Scientist: How does a helical binder hold a surface where aromatic and aliphatic side chains lie among polar loops? It has to cover the greasy parts without stranding polar groups or crowding the backbone. The target is a DUF5004 domain-containing protein from Sphingobacterium.

Its sequence is: MLKKLLVIGFCISLMSCNDDSVVNPLDVKQTVASELKNTVWTPTYAASNESGTHVREDVSKAYFSKVKFVDDVVELTARSGGVVRYGYDITNADNATSIPDPLQITVKTNYANLIFTVPRNYSDMEMYLKIKEDAPLFYEARYQK

The starting design, an 88-residue minibinder, is: SEIAKVIKKYNKKIKKLEIKIKKVKKEMKEVKKKIKKSKDEEEKEELEEEYEELEKEAYKLIFKGFATEAQMMQEVDELKQKEKEQQQ

Here is the predicted structure of the unmutated complex.
């Protein structure tokens, strides 16, 4: 009982005091989400993993024709025209004191994880598929604003 | 309702795909264990080829799952728009 009251008051005081130059993880995620908000990304090429290397293929082979960040979700437009929506997390910012470069954005689905890597200047975005926790990343496509 | 029937139809397809994906992921895990335990380079090469084929099948099924969900949402959105127009 006593621990909960003391922790709340003490943590608030400590959180406010020392770090004009240090960005905490919540601020990093909120900053990145604000910068991603309303951005629309279209594929520049798809990839295939023939013989263990990335081979550039025509953009028509990218599974999603559009990626849009809308508030706390990412919208993925399938080539058939329908849109699926998932929550996302900036997974390399969980313990960050500065905005990571590149950003790693994870979308968990019932099928697999989608991993987006985005340089800090937002010059491009690469999407990877991770089938299971111990599987290597499968590079699927590259996107641009 | 008509929307509920569409969702039920696509949810059946999605559940079947999820089961297939889980099965392929399980097979991939088992093959990976065999690769780690193998001391025979020819056996390892055969197992790695099997793993690659399972991986290709998993990607096909996963993106079919995404496509199926997208198709469901498109049909639901079309029905919602039709109902809105009929209420005016």
């Amino acid at each position: 009982m006593l621990k909960k009251l003391l922790v709340i008051g003490f943590c608030i005081s400590l959180m406010s005091c020392n770090d004009d130059s240090v960005v905490n993880p919540l601020d990093v995620k909120q900053t990145v989400a604000s910068e991603l908000k309303n951005t629309v990304w279209t594929p520049t090429y798809a990839a295939s993993n023939e013989s263990g290397t990335h081979v550039r293929e025509d953009v028509s082979k990218a599974y999603f024709s559009k990626v849009k960040f809308v508030d706390d979700v990412v919208e993925l437009t399938a080539r058939s025209g329908g849109v699926v929506r998932y929550g996302y997390d900036i997974t390399n910012a969980d313990n960050a004191t500065s905005i990571p470069d590149p950003l790693q954005i994870t979308v968990k689905t019932n099928y697999a994880n989608l991993i987006f890597t985005v340089p800090r200047n937002y010059s491009d975005m690469e999407m990877y598929l991770k089938i299971k926790e111990d599987a290597p990343l499968f590079y699927e496509a590259r996107y641009q604003k | 309702s008509e929307i509920a029937k569409v969702i039920k139809k696509y949810n059946k397809k999605i559940k079947k795909l999820e089961i297939k994906i889980k099965k392929v992921k399980k097979e991939m895990k088992e093959v990976k264990k065999k690769i780690k335990k193998s001391k025979d380079e020819e056996e390892k090469e055969e197992l790695e080829e099997e793993y690659e084929e399972l991986e290709k099948e998993a990607y096909k099924l996963i993106f079919k799952g995404f496509a199926t969900e997208a198709q469901m949402m498109q049909e639901v959105d079309e029905l919602k728009q039709k109902e809105k127009e009929q209420q005016q």

Colleague: Every structure and effect on binding here is a computational judgment of a predicted interface, not a measurement. The binder's first helix lies along the target's N110, Y111, I131 and K132, while its second runs from around the target's F138, past L129 and F64, to G82. Each candidate is compared with the parent, the best design so far.

Scientist: Is F66M/E69F a predicted upgrade on the starting design?

Colleague: No, a large downgrade, with no reliable bound structure. Both positions are on the second helix. The binder's F66 nestles among the target's F64, Y86, T109, Y111 and L114, and its E69 hydrogen-bonds to the target's Y86 and Y111. Methionine gives up the ring and phenylalanine cannot make those bonds, so either could be responsible.

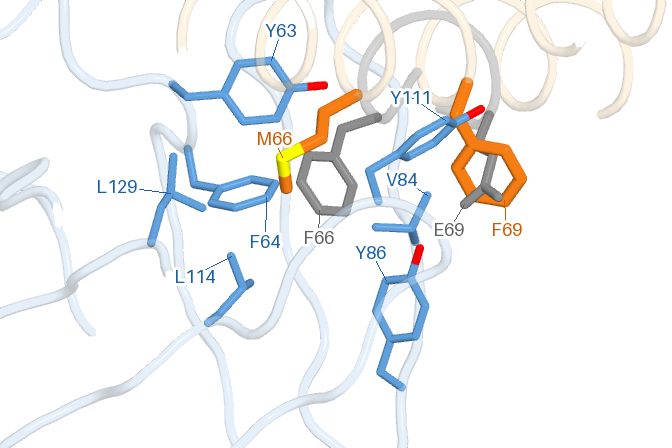
F66M/E69F is shown near the target's F64, Y86 and Y111, with old side chains gray, new ones orange and target residues blue. Only one of the repeated predictions is pictured each time, with dashes for its possible hydrogen bonds; the text follows the consensus of the predictions, so the two can differ.

Scientist: Could F66P/A70I boost binding?

Colleague: No, it likely reduces binding sharply, and the model cannot place the binder with confidence. Proline removes the ring at 66 and tends to disrupt a helix. The binder's A70 sits against the target's G82, where isoleucine may be too bulky.

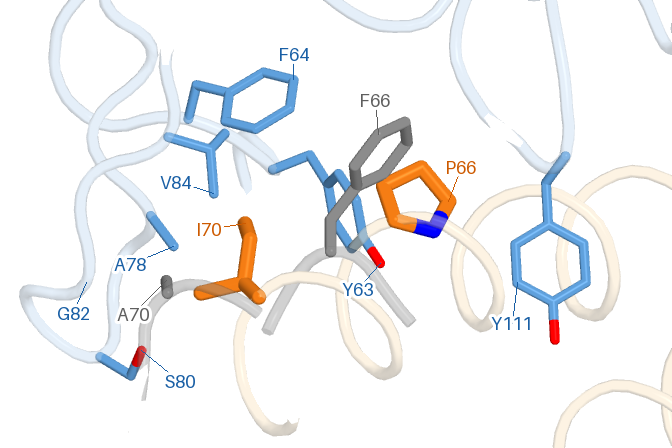
F66P/A70I is shown near the target's F64, G82 and Y111.

Scientist: Is the I62L variant expected to bind more strongly than the parent, or more weakly?

Colleague: Much more weakly, in the prediction. The binder's I62, on the second helix, touches the target's Y111, A112, L129 and I131, and with leucine no dependable complex emerges. The two residues are isomers, so shape is the likely issue: leucine branches farther from the backbone and may crowd those neighbors.

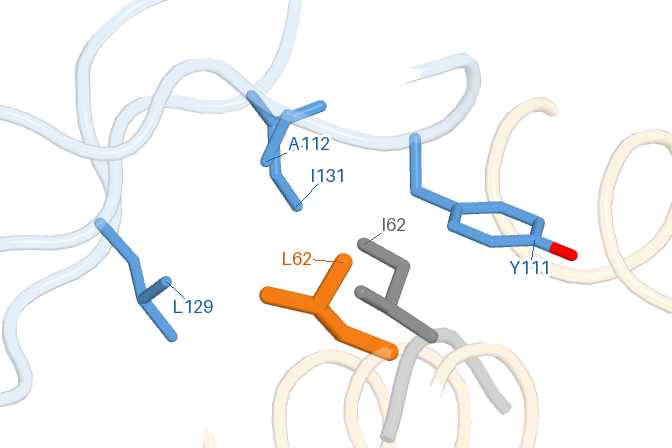
I62L is shown among the target's Y111, A112, L129 and I131.

Scientist: Would Y51I/E69Y be an upgrade?

Colleague: No, a predicted downgrade. The binder's Y51, on the second helix, only grazes the target's K132 and A135, and isoleucine makes no lasting contact. Tyrosine at 69 rests against the target's V84 and Y86 but loses glutamate's hydrogen bonds. That loss may outweigh a new salt bridge between the binder's K32 and the target's D134.

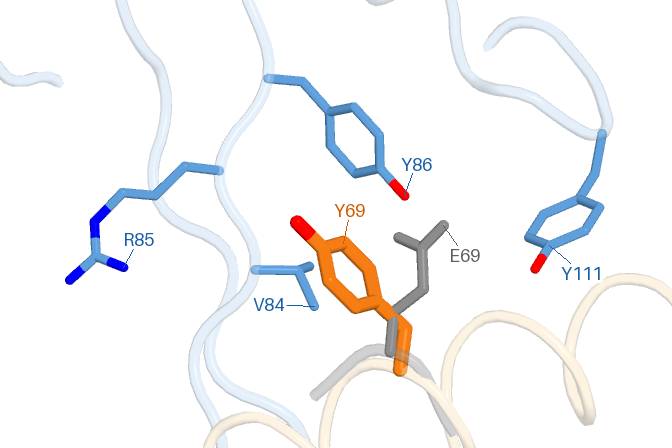
E69Y is shown beside the target's V84, Y86 and Y111.

Scientist: Could I14Y/A70T raise the affinity?

Colleague: No, it likely lowers it. On the first helix, tyrosine at 14 meets the target's Y111 more fully than isoleucine does. Threonine at 70 adds the target's A78 and V84 and a hydrogen bond to its Y63. However, the binder's E18 loses its packing against the target's Y111, and F66 leaves the target's Y86. The added bulk may disturb existing contacts.

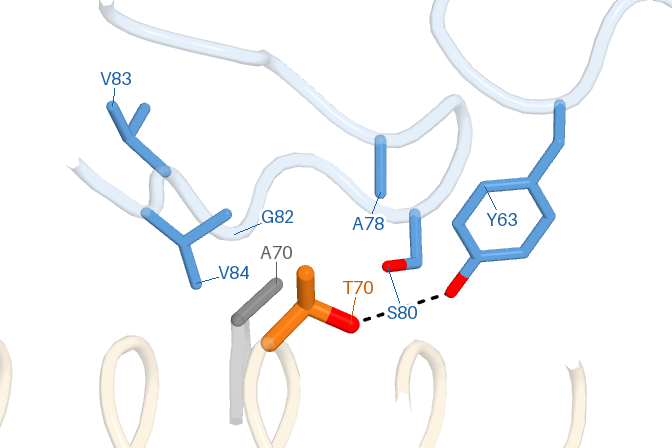
A70T is shown near the target's Y63, A78, G82 and V84.

Scientist: Which describes E18N/I62L, a stronger binder or a weaker one?

Colleague: A far weaker one by prediction, with no trustworthy docking. The binder's E18, on the first helix, hydrogen-bonds to the target's N110, which the shorter asparagine might not reach. But I62L alone does comparable damage, so we learn little about position 18.

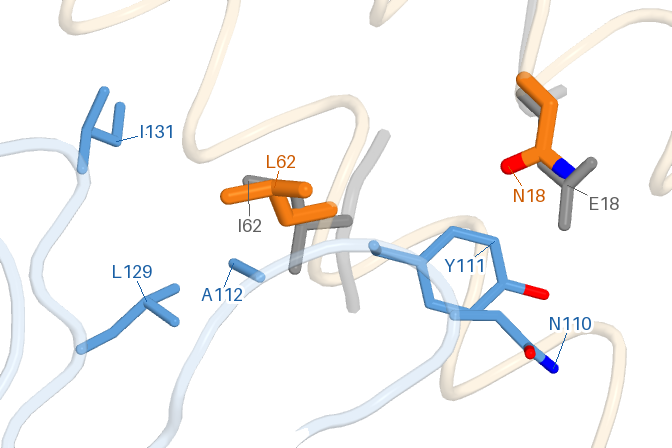
E18N/I62L is shown with the target's N110, Y111, L129 and I131.

Scientist: Is K9Y/I62A an upgrade?

Colleague: Yes, a predicted upgrade, and it becomes the parent. Position 9, on the first helix, has no stable target contact before or after. Alanine at 62 keeps only the target's Y111, but the binder's Y59 gains a hydrogen bond to the target's P136 backbone and its F63 reaches the target's F138. A small residue may let the helix settle where leucine obstructs it, though K9Y could contribute too.

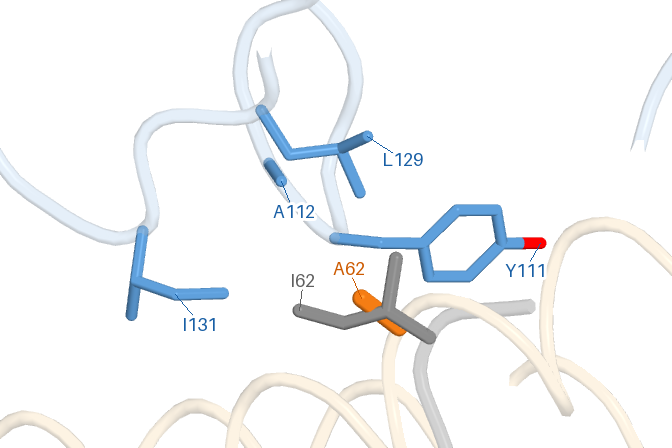
I62A is shown among the target's Y111, A112, L129 and I131.

Scientist: Could E18Q/A70Q tighten binding?

Colleague: No, it likely weakens it greatly, leaving the binder's placement uncertain. Glutamine at 18 removes the charge but could still hydrogen-bond to the target's N110. At 70 it puts a long side chain where alanine meets the target's G82. I suspect crowding there, although the swaps aren't separated.

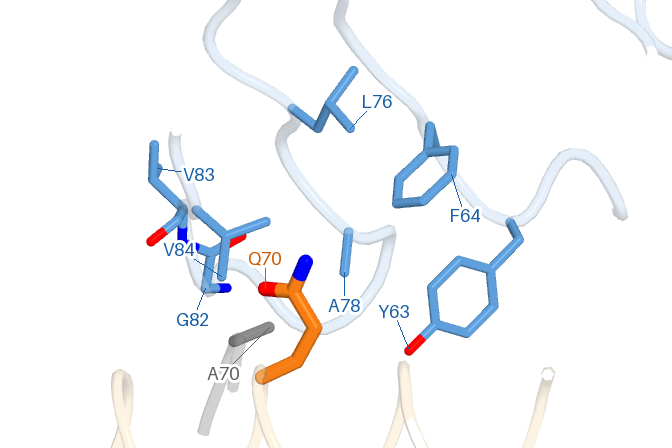
A70Q is shown near the target's A78, G82 and V84.

Scientist: Does Q74K make a stronger binder or a weaker one?

Colleague: A stronger one in the model, so it carries forward. On the second helix, lysine keeps glutamine's hydrogen bond to the target's S80 backbone and also lies against that residue. Meanwhile, the binder's E69 shifts its packing from the target's Y111 to V84. Better coverage of the loop around S80 may explain the gain.

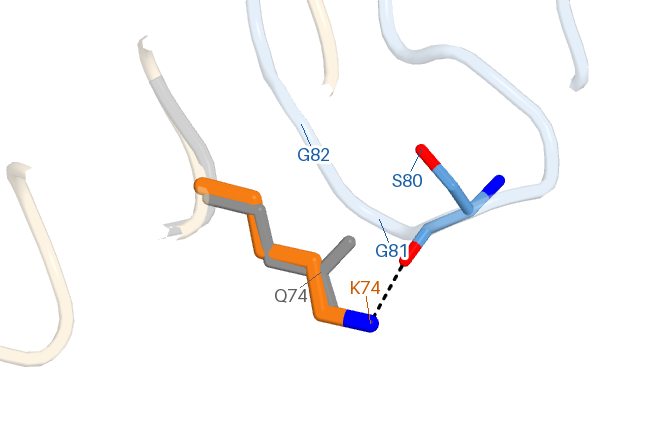
Q74K is shown beside the target's S80, G81 and G82.

Scientist: Is Y59T/A67M an upgrade?

Colleague: Yes, a computed upgrade, and both swaps join the parent. Both sit on the second helix. Threonine at 59 keeps the target's F138 but gives up L129, I131 and the bond to P136. Methionine at 67 extends alanine's contact with the target's Y63 to F64 and A78, and the binder's F63 trades the target's E140 for Y139. Flexible, nonpolar methionine plausibly suits that aromatic patch, but the credit belongs to the pair.

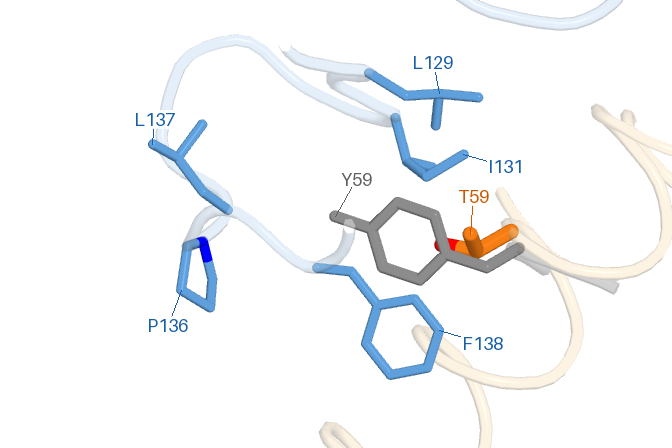
Y59T is shown near the target's L129, I131, P136 and F138.

Scientist: Could K74F boost binding?

Colleague: No, binding likely stays level, so lysine remains. Phenylalanine gives up the hydrogen bond to the target's S80 and lies over its G81 and G82. Glycines leave backbone exposed for a flat ring to cover, which may compensate. Positive charge doesn't appear essential here.

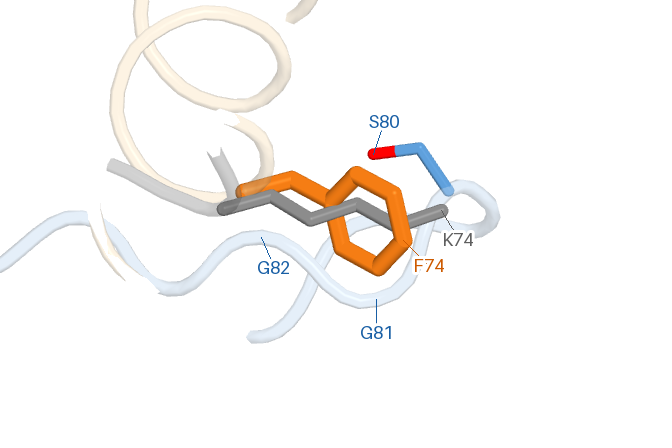
K74F is shown beside the target's S80, G81 and G82.

Scientist: Is the F63E/E69V variant stronger or weaker than the parent?

Colleague: Weaker, as predicted. The binder's F63 touches the target's Y63, L129 and Y139; glutamate keeps only Y63 and forms a salt bridge with the target's R79. Valine at 69 retains the target's V84 but loses the bonds to Y86 and Y111. The binder's F66 and M67 also slip off the target's Y86 and F64, respectively. The salt bridge apparently cannot repay all that.

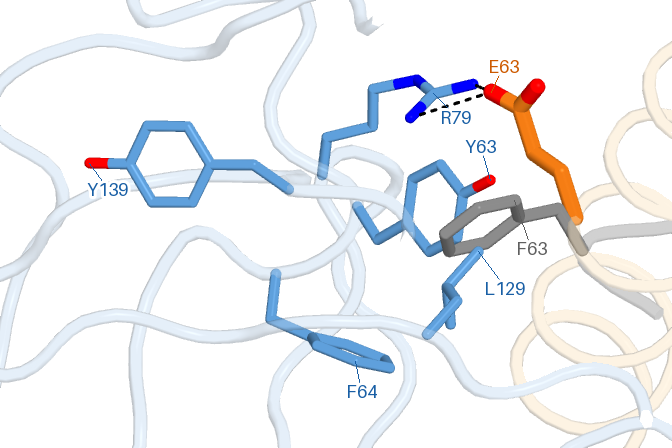
F63E is shown near the target's Y63, R79, L129 and Y139.

Scientist: Does E55T/K56R count as an upgrade?

Colleague: Yes, a predicted upgrade, and the new parent. On the second helix, threonine at 55 keeps glutamate's contact with the target's P136 and adds F138. Lysine at 56 only brushes the target's N49 and G52, whereas arginine lies against its E50 and F138. The binder's Y51 and K32 also engage the target's D134, Y51 through a hydrogen bond. Threonine's methyl and arginine's flat guanidinium may both suit the F138 ring.

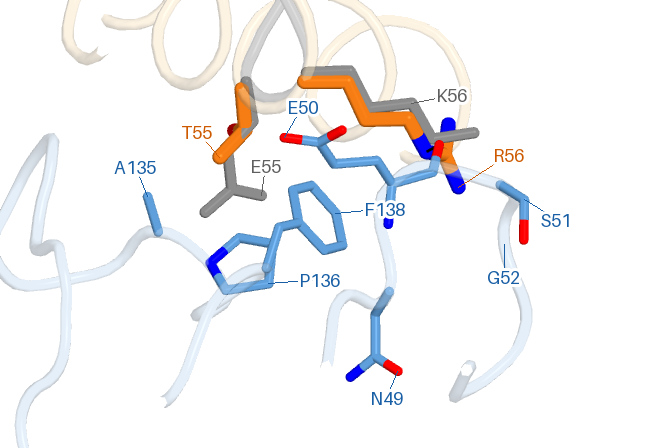
E55T/K56R is shown near the target's E50, P136 and F138.

Scientist: Could E18M strengthen binding?

Colleague: No, it likely stays level, and the parent keeps glutamate. Methionine loses the hydrogen bond to the target's N110 but still touches N110 and Y111, while the binder's F63 picks up the target's M127. So neither that bond nor the charge seems necessary, which adds suspicion to A70Q in the earlier pair.

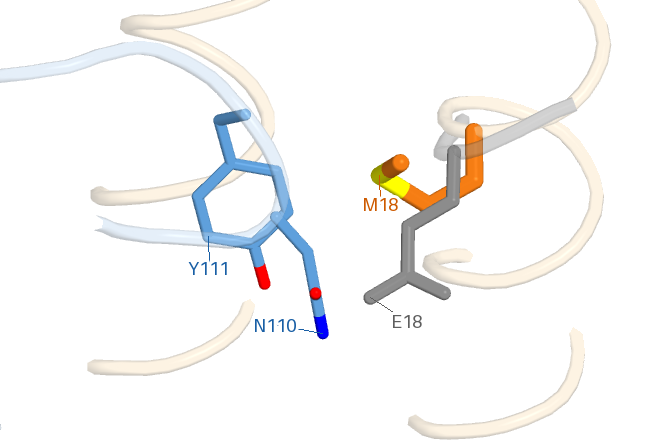
E18M is shown beside the target's N110 and Y111.

Scientist: Which fits F66I/M73N, stronger or weaker?

Colleague: Neither; it is predicted to bind equivalently, and the parent stays. Isoleucine at 66 holds the target's F64, T109 and Y111 but loses Y86 and L114. Farther along the helix, asparagine replaces methionine's packing against the target's V83 with a hydrogen bond to its backbone. The binder's T55 also gains the target's I131 and A135. A ring at 66 looks dispensable in this combination.

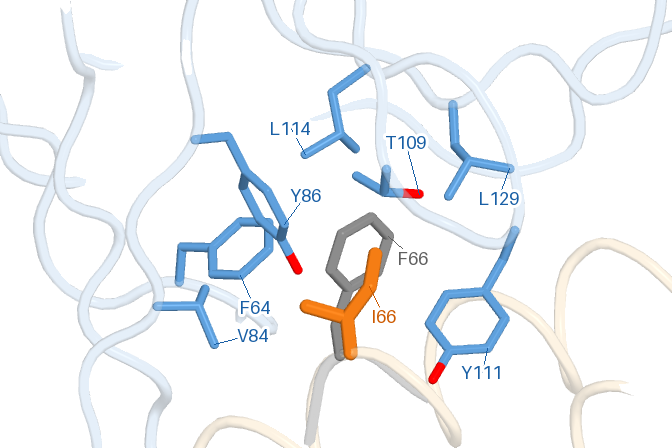
F66I is shown among the target's F64, Y86, T109, Y111 and L114.

Scientist: Is F63W/G65A an upgrade?

Colleague: No, more of a sidegrade in the model, and it isn't kept. Tryptophan retains phenylalanine's partners, adds the target's F64 and M127, and hydrogen-bonds to its E50. Alanine at 65 touches the target's Y111, where glycine makes a backbone hydrogen bond. The binder's E52 loses the target's F138. The contacts don't explain why the wider coverage brings no gain.

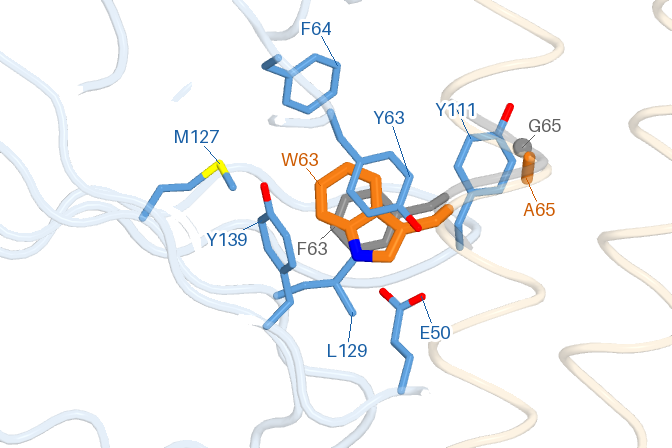
F63W/G65A is shown near the target's E50, Y63, Y111 and M127.

Scientist: Could K25F/M67G boost the affinity?

Colleague: No, it likely reduces it. On the first helix, K25 hydrogen-bonds to the target's Y111 backbone; phenylalanine loses that bond, though it keeps the target's I131 and adds K132. Glycine at 67 gives up methionine's packing against the target's Y63, F64 and A78, offering just a backbone bond to Y63, and it may loosen the helix. Either swap could be costly.

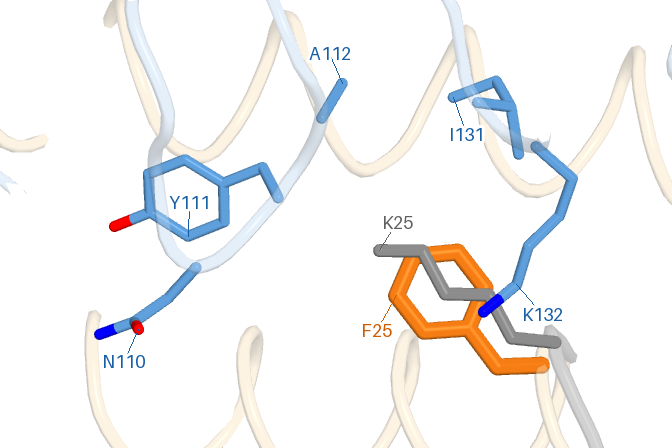
K25F is shown near the target's Y111, I131 and K132.

Scientist: Does K60R/F63N bind more strongly or more weakly?

Colleague: Neither; predicted binding is about equal, so the parent stands. Arginine at 60, on the second helix, keeps lysine's contact with the target's E50 and adds a hydrogen bond to its backbone. Asparagine at 63 touches only the target's Y63, losing L129 and Y139. The new bond may compensate, or that ring may matter less than its contacts suggest.

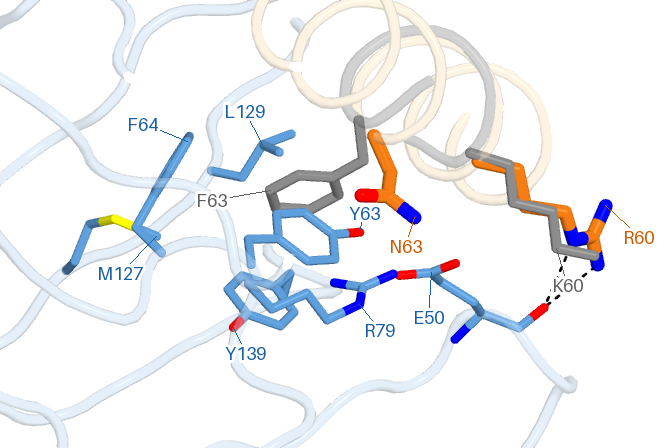
K60R/F63N is shown near the target's E50, Y63, L129 and Y139.

Scientist: Which design is best overall?

Colleague: The one carrying K9Y/E55T/K56R/Y59T/I62A/A67M/Q74K. It has a confidently modelled interface and is predicted to bind far better than the starting design.

Its sequence is: SEIAKVIKYYNKKIKKLEIKIKKVKKEMKEVKKKIKKSKDEEEKEELEEEYEELTREATKLAFKGFMTEAQMMKEVDELKQKEKEQQQ

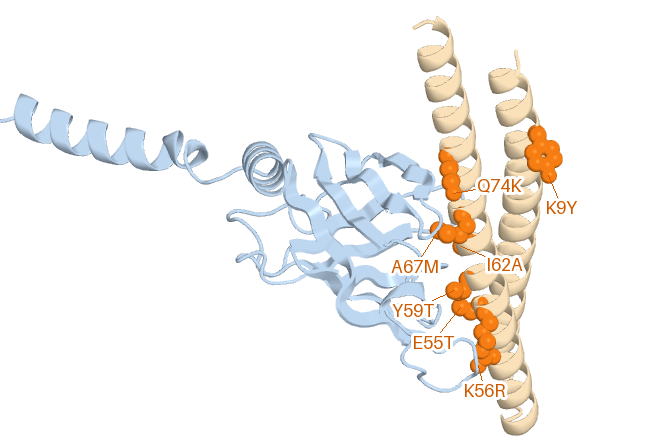
The final complex is shown with the target pale blue, the binder pale orange and side chains that differ from the start as orange spheres.

Scientist: So what does this target want from a binder?

Colleague: The predictions favor a closely seated second helix, with nonpolar side chains at 66 and 67 against the target's aromatic patch. Phenylalanine and methionine serve there, and isoleucine at 66 is tolerated alongside M73N. They favor alanine at 62 and 70, and glutamate at 69 to bond with the target's Y86 and Y111. Threonines at 55 and 59 and arginine at 56 suit the region around the target's F138, lysine or phenylalanine works at 74, and K25 ties the first helix to the target's Y111 backbone. Positions 18 and 63 allow more variety.

The clearest thing to avoid is leucine at 62. Every candidate that enlarges A70 or replaces E69 also fares worse, as do those with methionine or proline at 66 or glycine at 67, although those warnings all come from paired swaps. Across this site, the predictions favor a side chain that fits over one that simply touches more of the target.